The binder covers a mostly helical surface of a DUF2247 domain-containing protein from Pseudomonas. Acidic side chains dot this patch, among small polar residues, a leucine and an exposed tyrosine.

Target sequence: MTLLPLNGHYIFSKTPWLNWAQLLFGLDKGYIDEQGVSSYICDSLTNSSPEQAYEIATMAPTEQNSIRVLLQSLANKNSQEEIDVTKPWIFLLLSHLLENKEQFEDPLQIIEELYSDFDYPEEIAPLVRYMPLPDGVEGSENRLYENWKTALSDYKELFSKESH

Starting binder sequence: NDRDDRDDRDDRRARRELRRVKRAFLEAFAEYKESGDLEAFLRELAASVTDPRLARAINRMAGQNDPDEAEYKFLTVVDALRQ

Here is the predicted structure of the unmutated complex.
Amino acid sequence: MTLLPLNGHYIFSKTPWLNWAQLLFGLDKGYIDEQGVSSYICDSLTNSSPEQAYEIATMAPTEQNSIRVLLQSLANKNSQEEIDVTKPWIFLLLSHLLENKEQFEDPLQIIEELYSDFDYPEEIAPLVRYMPLPDGVEGSENRLYENWKTALSDYKELFSKESH
Amino acid sequence: NDRDDRDDRDDRRARRELRRVKRAFLEAFAEYKESGDLEAFLRELAASVTDPRLARAINRMAGQNDPDEAEYKFLTVVDALRQ
């Protein structure tokens, strides 16, 4: 059982608001593959979508090398400002892992790996089982899973403020 | 003015084309999904449309290996263009 890549339709169901740079970051990191990008963009299409989005959405598997080039072009048109490209992917990976935890031998070990891979984000520290506990607090697996649900809820709230 | 009226007529023609293409596809796809003649049908359908985005989408679907994903993508493109 492997966590990556995530399915493009799944990603759209959770984060339908990704911009081009955020989507490209996931592709570069292997969180989504080219077929997943095509599926995601297909789900997102509207009449006002740019032509390159229609091209990516309809590409055959034999055309997949063109997807990254087109997505890069779309992302470059908005490259004047810094945006947070990492938090959406942390949320997606944690969401998918929690929903499928029965399919993984040690989901809490995978969280430790994600914590390191994303350079120790403070909002994930309560999910990591090797972290020291506050005075007077007993550790339990149930507590870690409750913190996991809380972290995901906090991400959703953060994203709802930013999508305005 | 005459330009505004012409734009409205062009928009109505484009919407009628999308409805015609969607209906033709749904009727024929149910017939050809199992038979293997789908590519020839889609190539002819693409040749009958004036919107180049729609024509490219139909032709690319004719080259797809997974017919269920191709059907999904085609219908999604048609619905997006209709908006």

The 83-residue minibinder meets the target with its third and fourth helices. Every structure and outcome here is computed, not measured. Each round makes substitutions in the binder and compares the result with the baseline, the best design so far.

## Round 1: Position 53

What happens to binding in the Arg53Ala variant? It likely stays put. Arginine, in the binder's third helix, rests against target Glu51, while alanine makes no lasting contact. That touch appears dispensable, and the baseline is unchanged.

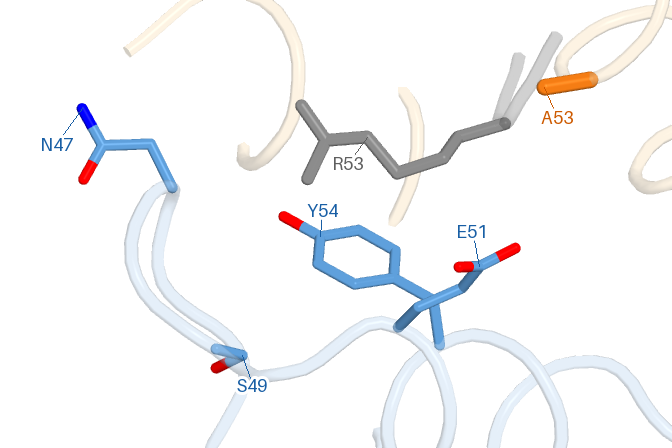
Arg53Ala near target Glu51 and Tyr54, with the old side chain gray, the new one orange and target residues blue. These views use one predicted model apiece and draw its polar contacts as dashes; the discussion ignores those that don't recur across predictions.

## Round 2: Position 56

Verdict on Arg56Glu? Predicted to be neutral. This third-helix arginine forms salt bridges with target Glu51 and Glu55, and glutamate loses them. Exposed salt bridges often add little because water competes for the charges, which may explain the tolerance. Arg56 stays.

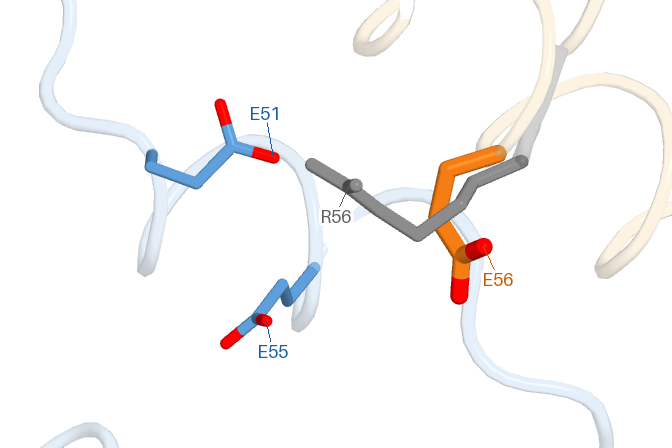
Arg56Glu beside target Glu51 and Glu55.

## Round 3: Position 57

Does the Ala57Tyr variant hold on to the target more tightly? Seemingly yes, with a large predicted gain. Alanine, in the third helix, touches only target Thr58, whereas tyrosine also reaches target Tyr54. Binder Val77 now meets Thr58 too, although binder Ala80 loses its backbone hydrogen bond to target Asn47. The ring probably covers surface that a methyl group leaves open. This variant becomes the baseline.

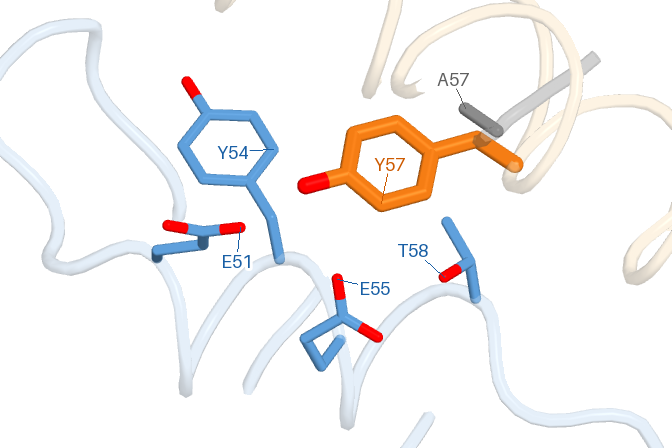
Ala57Tyr with target Glu51, Tyr54, Glu55 and Thr58.

## Round 4: Position 69

What happens to binding in the Glu69Ser variant? It likely goes down. From the fourth helix, glutamate hydrogen-bonds to target His9 and Ser39 and leans on the histidine. Serine keeps none of this, presumably because it is too short. Glu69 stays.

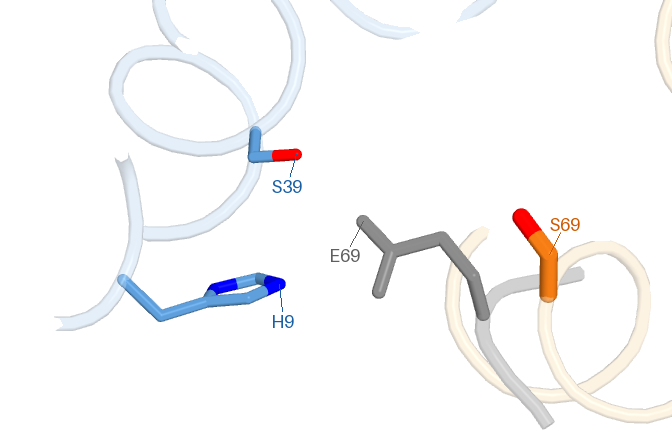
Glu69Ser with target His9 and Ser39.

## Round 5: Position 80

Verdict on Ala80Lys? Neutral, by prediction. Late in the fourth helix, both side chains lie against target Leu45, Thr46 and Tyr54. Elsewhere, binder Arg60 and Gln64 gain hydrogen bonds to target Thr58, while binder Lys73 loses its bond to the backbone of target Ala57. The extra length brings no apparent benefit, so Ala80 remains.

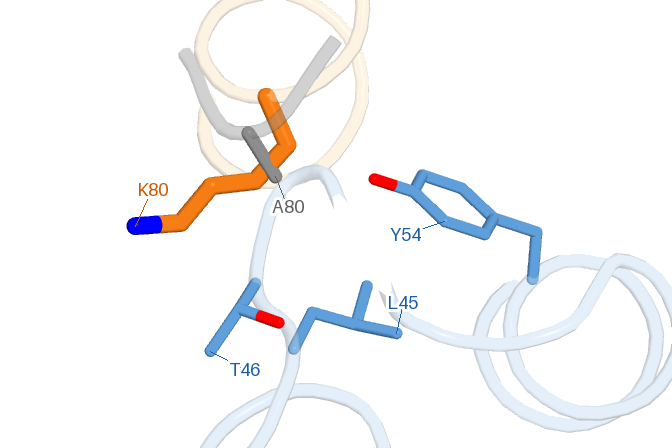
Ala80Lys against target Leu45, Thr46 and Tyr54.

## Round 6: Position 72

Does the Tyr72Asp variant bind more tightly? Seemingly not; its predicted grip loosens. This fourth-helix tyrosine touches target His9 and Asp43 and hydrogen-bonds to the latter. Aspartate loses these contacts and may also be repelled by Asp43. The baseline stands.

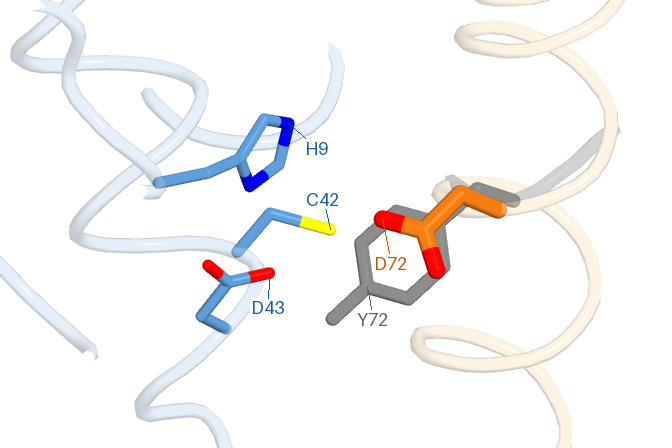
Tyr72Asp near target His9, Cys42 and Asp43.

## Round 7: Positions 57, 80 and 81

What happens to binding with Tyr57Arg + Ala80Gln + Leu81Lys? It likely falls. All three original residues touch target Tyr54. Arg57 only grazes it and loses target Thr58, Gln80 merely brushes target Asn47, and Lys81 has no stable partner. A new salt bridge from binder Arg53 to target Glu51 replaces that from binder Arg56.

Stripping the cover from Tyr54 is a plausible cause, though no single substitution can be blamed. None is kept.

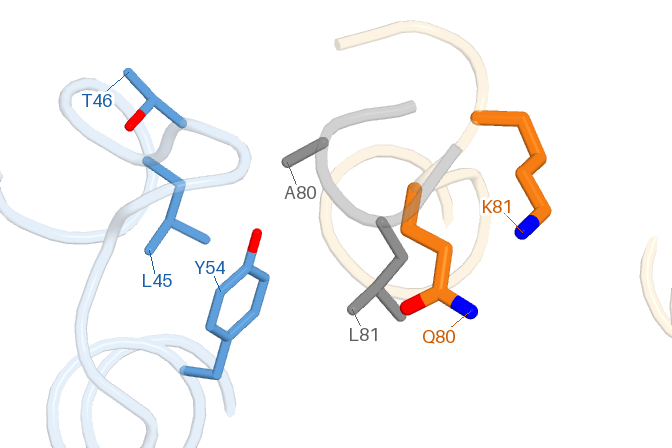
Ala80Gln and Leu81Lys with target Leu45, Thr46 and Tyr54.

## Round 8: Positions 57, 72 and 73

Verdict on Tyr57Phe + Tyr72Trp + Lys73Gly? Predicted to be strongly detrimental. The variant has no reliable placement on the target, so its contacts are unknown. It removes both tyrosine hydroxyls and a fourth-helix lysine that hydrogen-bonds to target Ser38 and the backbone of target Ala57. Glycine may also weaken the helix. These effects cannot be separated, and the baseline holds.

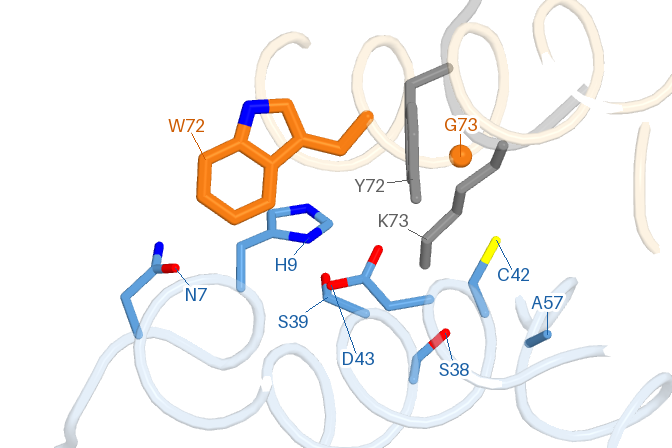
Lys73Gly and Tyr72Trp laid onto the baseline pose, near target His9, Ser38, Cys42 and Asp43.

## Round 9: Positions 72, 80 and 81

Does Tyr72Lys + Ala80Tyr + Leu81Ile tighten the hold? Seemingly not; the predicted grip loosens sharply. Lys72 forms a salt bridge with target Asp43 and a hydrogen bond with target His9, and Tyr80 adds target Asn47 to alanine's contacts. But Ile81 loses target Tyr54, as does the unchanged binder Tyr57, and binder Lys73 loses its bond to the target backbone.

Perhaps the attractive new contacts come at the cost of the wider fit. The set is dropped.

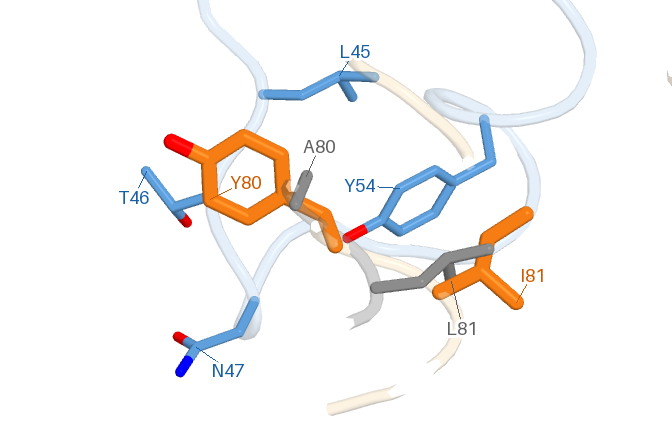
Ala80Tyr and Leu81Ile with target Leu45, Thr46, Asn47 and Tyr54.

## Round 10: Position 64

What happens to binding in the Gln64Phe variant? It likely changes little. In the loop between the binder's contacting helices, glutamine hydrogen-bonds to the backbone of target Met59. Phenylalanine instead lies across target Met59, Ala60 and Pro61, while binder Glu69 loses its bond to target Ser39. The gains and losses may cancel, and Gln64 stays.

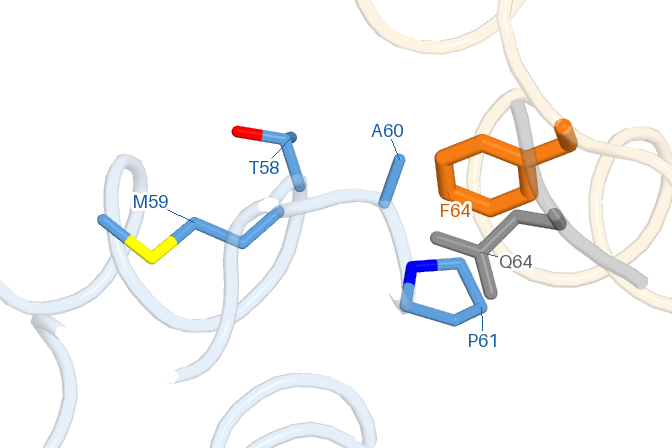
Gln64Phe beside target Thr58, Met59, Ala60 and Pro61.

## Round 11: Positions 57, 69 and 72

Verdict on Tyr57Phe + Glu69Lys + Tyr72Phe? Highly detrimental in the prediction, with no dependable bound arrangement. Lysine reverses the charge facing target His9 and Ser39, and phenylalanine at 72 cannot hydrogen-bond to target Asp43. Either could matter, as could the hydroxyl lost at 57, which is never tested alone. The baseline is retained.

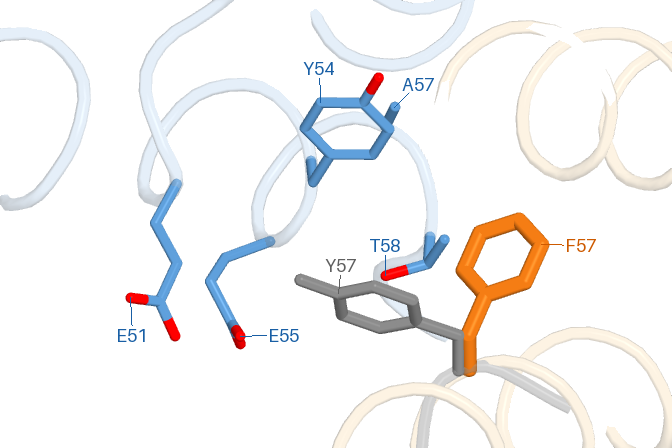
Tyr57Phe laid onto the baseline pose, near target Tyr54 and Thr58.

## Round 12: Positions 69, 73 and 81

Does Glu69Asp + Lys73Leu + Leu81Tyr bind more tightly? Seemingly not; predicted binding drops steeply, and the binder's position becomes uncertain. Aspartate shortens the reach toward target His9 and Ser39, leucine cannot make lysine's hydrogen bonds, and tyrosine adds bulk beside target Tyr54. Any of these might contribute, and none carries forward.

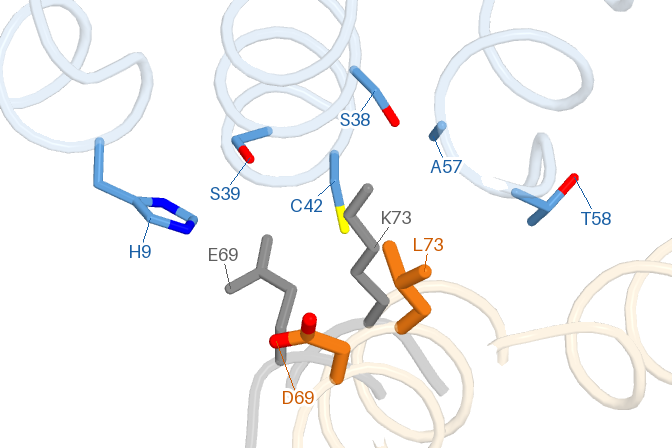
Lys73Leu and Glu69Asp with target His9, Ser38, Ser39 and Cys42.

## Round 13: Position 72 again

What happens to binding in the Tyr72His variant? It likely goes up. Histidine keeps the hydrogen bond to target Asp43 but gives up tyrosine's other contacts there and with target His9. A compact donor may fit this spot better, although the contacts alone do not explain the gain. Bonding to Asp43 is no guarantee, as the Lys72 combination shows. His72 joins the baseline.

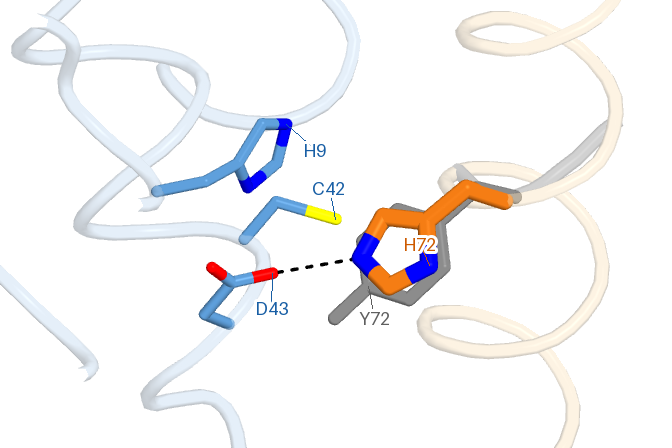
Tyr72His near target His9, Cys42 and Asp43.

## Round 14: Position 63

Verdict on Gly63Glu? Computationally neutral. At the end of the third helix, glycine skims target Ala60 and Pro61. Glutamate settles against Ala60, and binder Gln83 gains a hydrogen bond to the backbone of target Asn47. With no charge pairing, the glutamate seems to offer little. Gly63 stays.

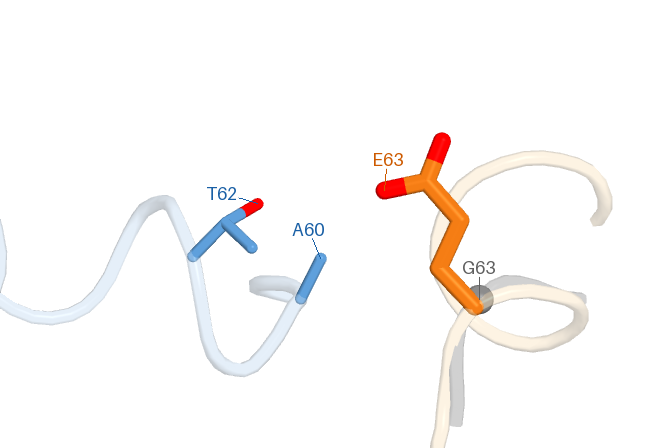
Gly63Glu near target Ala60 and Thr62.

## Round 15: Position 73

Does the Lys73Ser variant hold on more tightly? Seemingly not; its predicted grip is far looser. Lysine runs along target Cys42 and hydrogen-bonds to target Ser38 and the backbone of target Ala57. Serine only just reaches Cys42. Length and a donor at the tip both appear important, which also fits the combinations containing glycine or leucine here. Lys73 is kept.

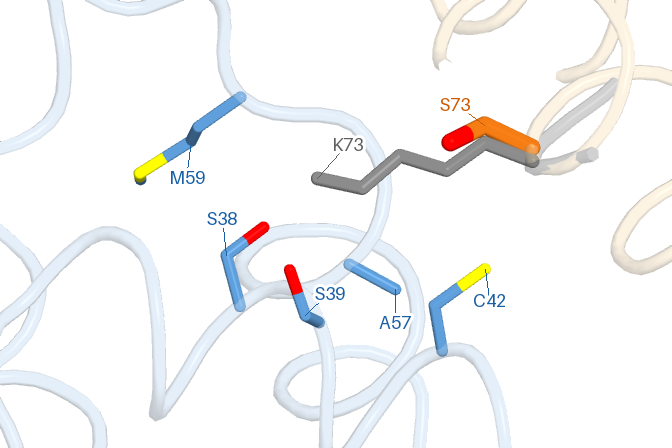
Lys73Ser with target Ser38, Cys42 and Ala57.

## Round 16: Positions 14, 29 and 61

What happens to binding with Ala14Leu + Phe29Gln + Met61Leu? It likely rises. Positions 14 and 29, in the first helix, make no sustained target contact before or after. In the third helix, Leu61 touches target Thr58 as methionine does, while binder Val77 loses that contact. The interface offers no clear explanation, and credit belongs to the set as a whole. All three enter the baseline.

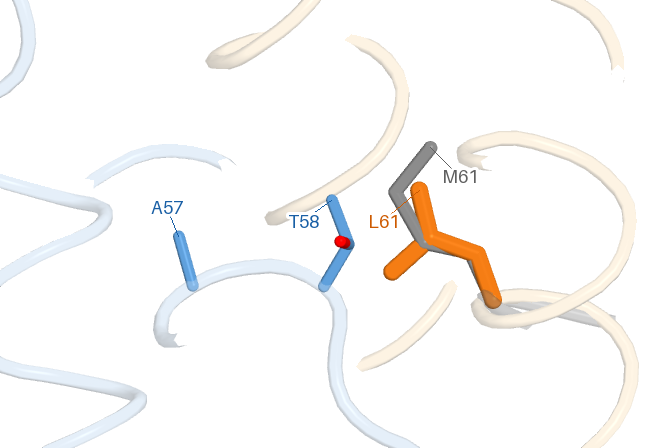
Met61Leu beside target Ala57 and Thr58.

## Round 17: Position 63 again

Verdict on Gly63Glu in this updated baseline? Again predicted to be neutral. Glutamate replaces glycine's glancing contacts with a closer one to target Ala60, and binder Arg60 gains a hydrogen bond to target Thr58. Neither brings an evident advantage, so glycine remains.

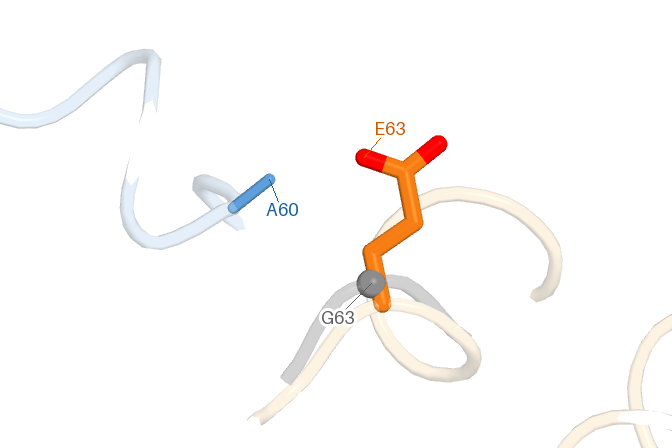
Gly63Glu beside target Ala60.

## What this target wants

The best design comes from round 16 and carries Ala14Leu + Phe29Gln + Ala57Tyr + Met61Leu + Tyr72His. It is predicted to bind far better than the start, with a confidently modelled interface.

Final binder sequence: NDRDDRDDRDDRRLRRELRRVKRAFLEAQAEYKESGDLEAFLRELAASVTDPRLARYINRLAGQNDPDEAEHKFLTVVDALRQ

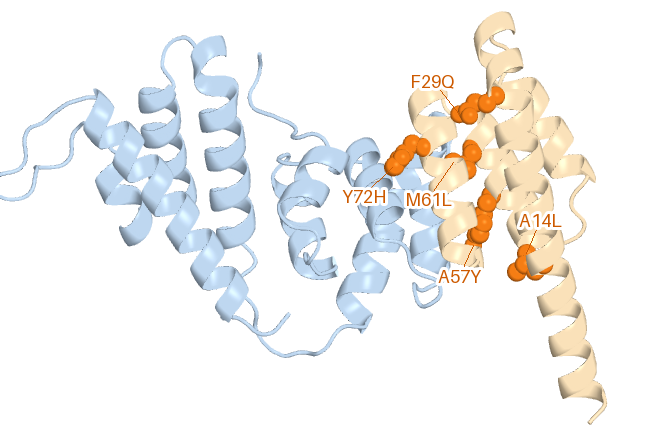
The final complex, with the target pale blue, the binder pale orange and side chains that differ from the start as orange spheres.

The predictions favor tyrosine at binder position 57, covering target Tyr54 and Thr58, with nonpolar Leu61, Val77, Ala80 and Leu81 around it. They also favor well-placed polar groups on the fourth helix: glutamate at 69 for target His9 and Ser39, histidine at 72 for target Asp43, and lysine at 73 to span target Cys42 and bond to target Ser38 and the Ala57 backbone.

Binder positions 53, 56, 63 and 64 look more forgiving, and position 80 tolerates lysine. Binder Arg60 pairs with target Glu55 and Glu63, but its importance is untested. The predictions argue against shortening 69 or 73 to serine, placing aspartate at 72, and making combined changes that uncover target Tyr54.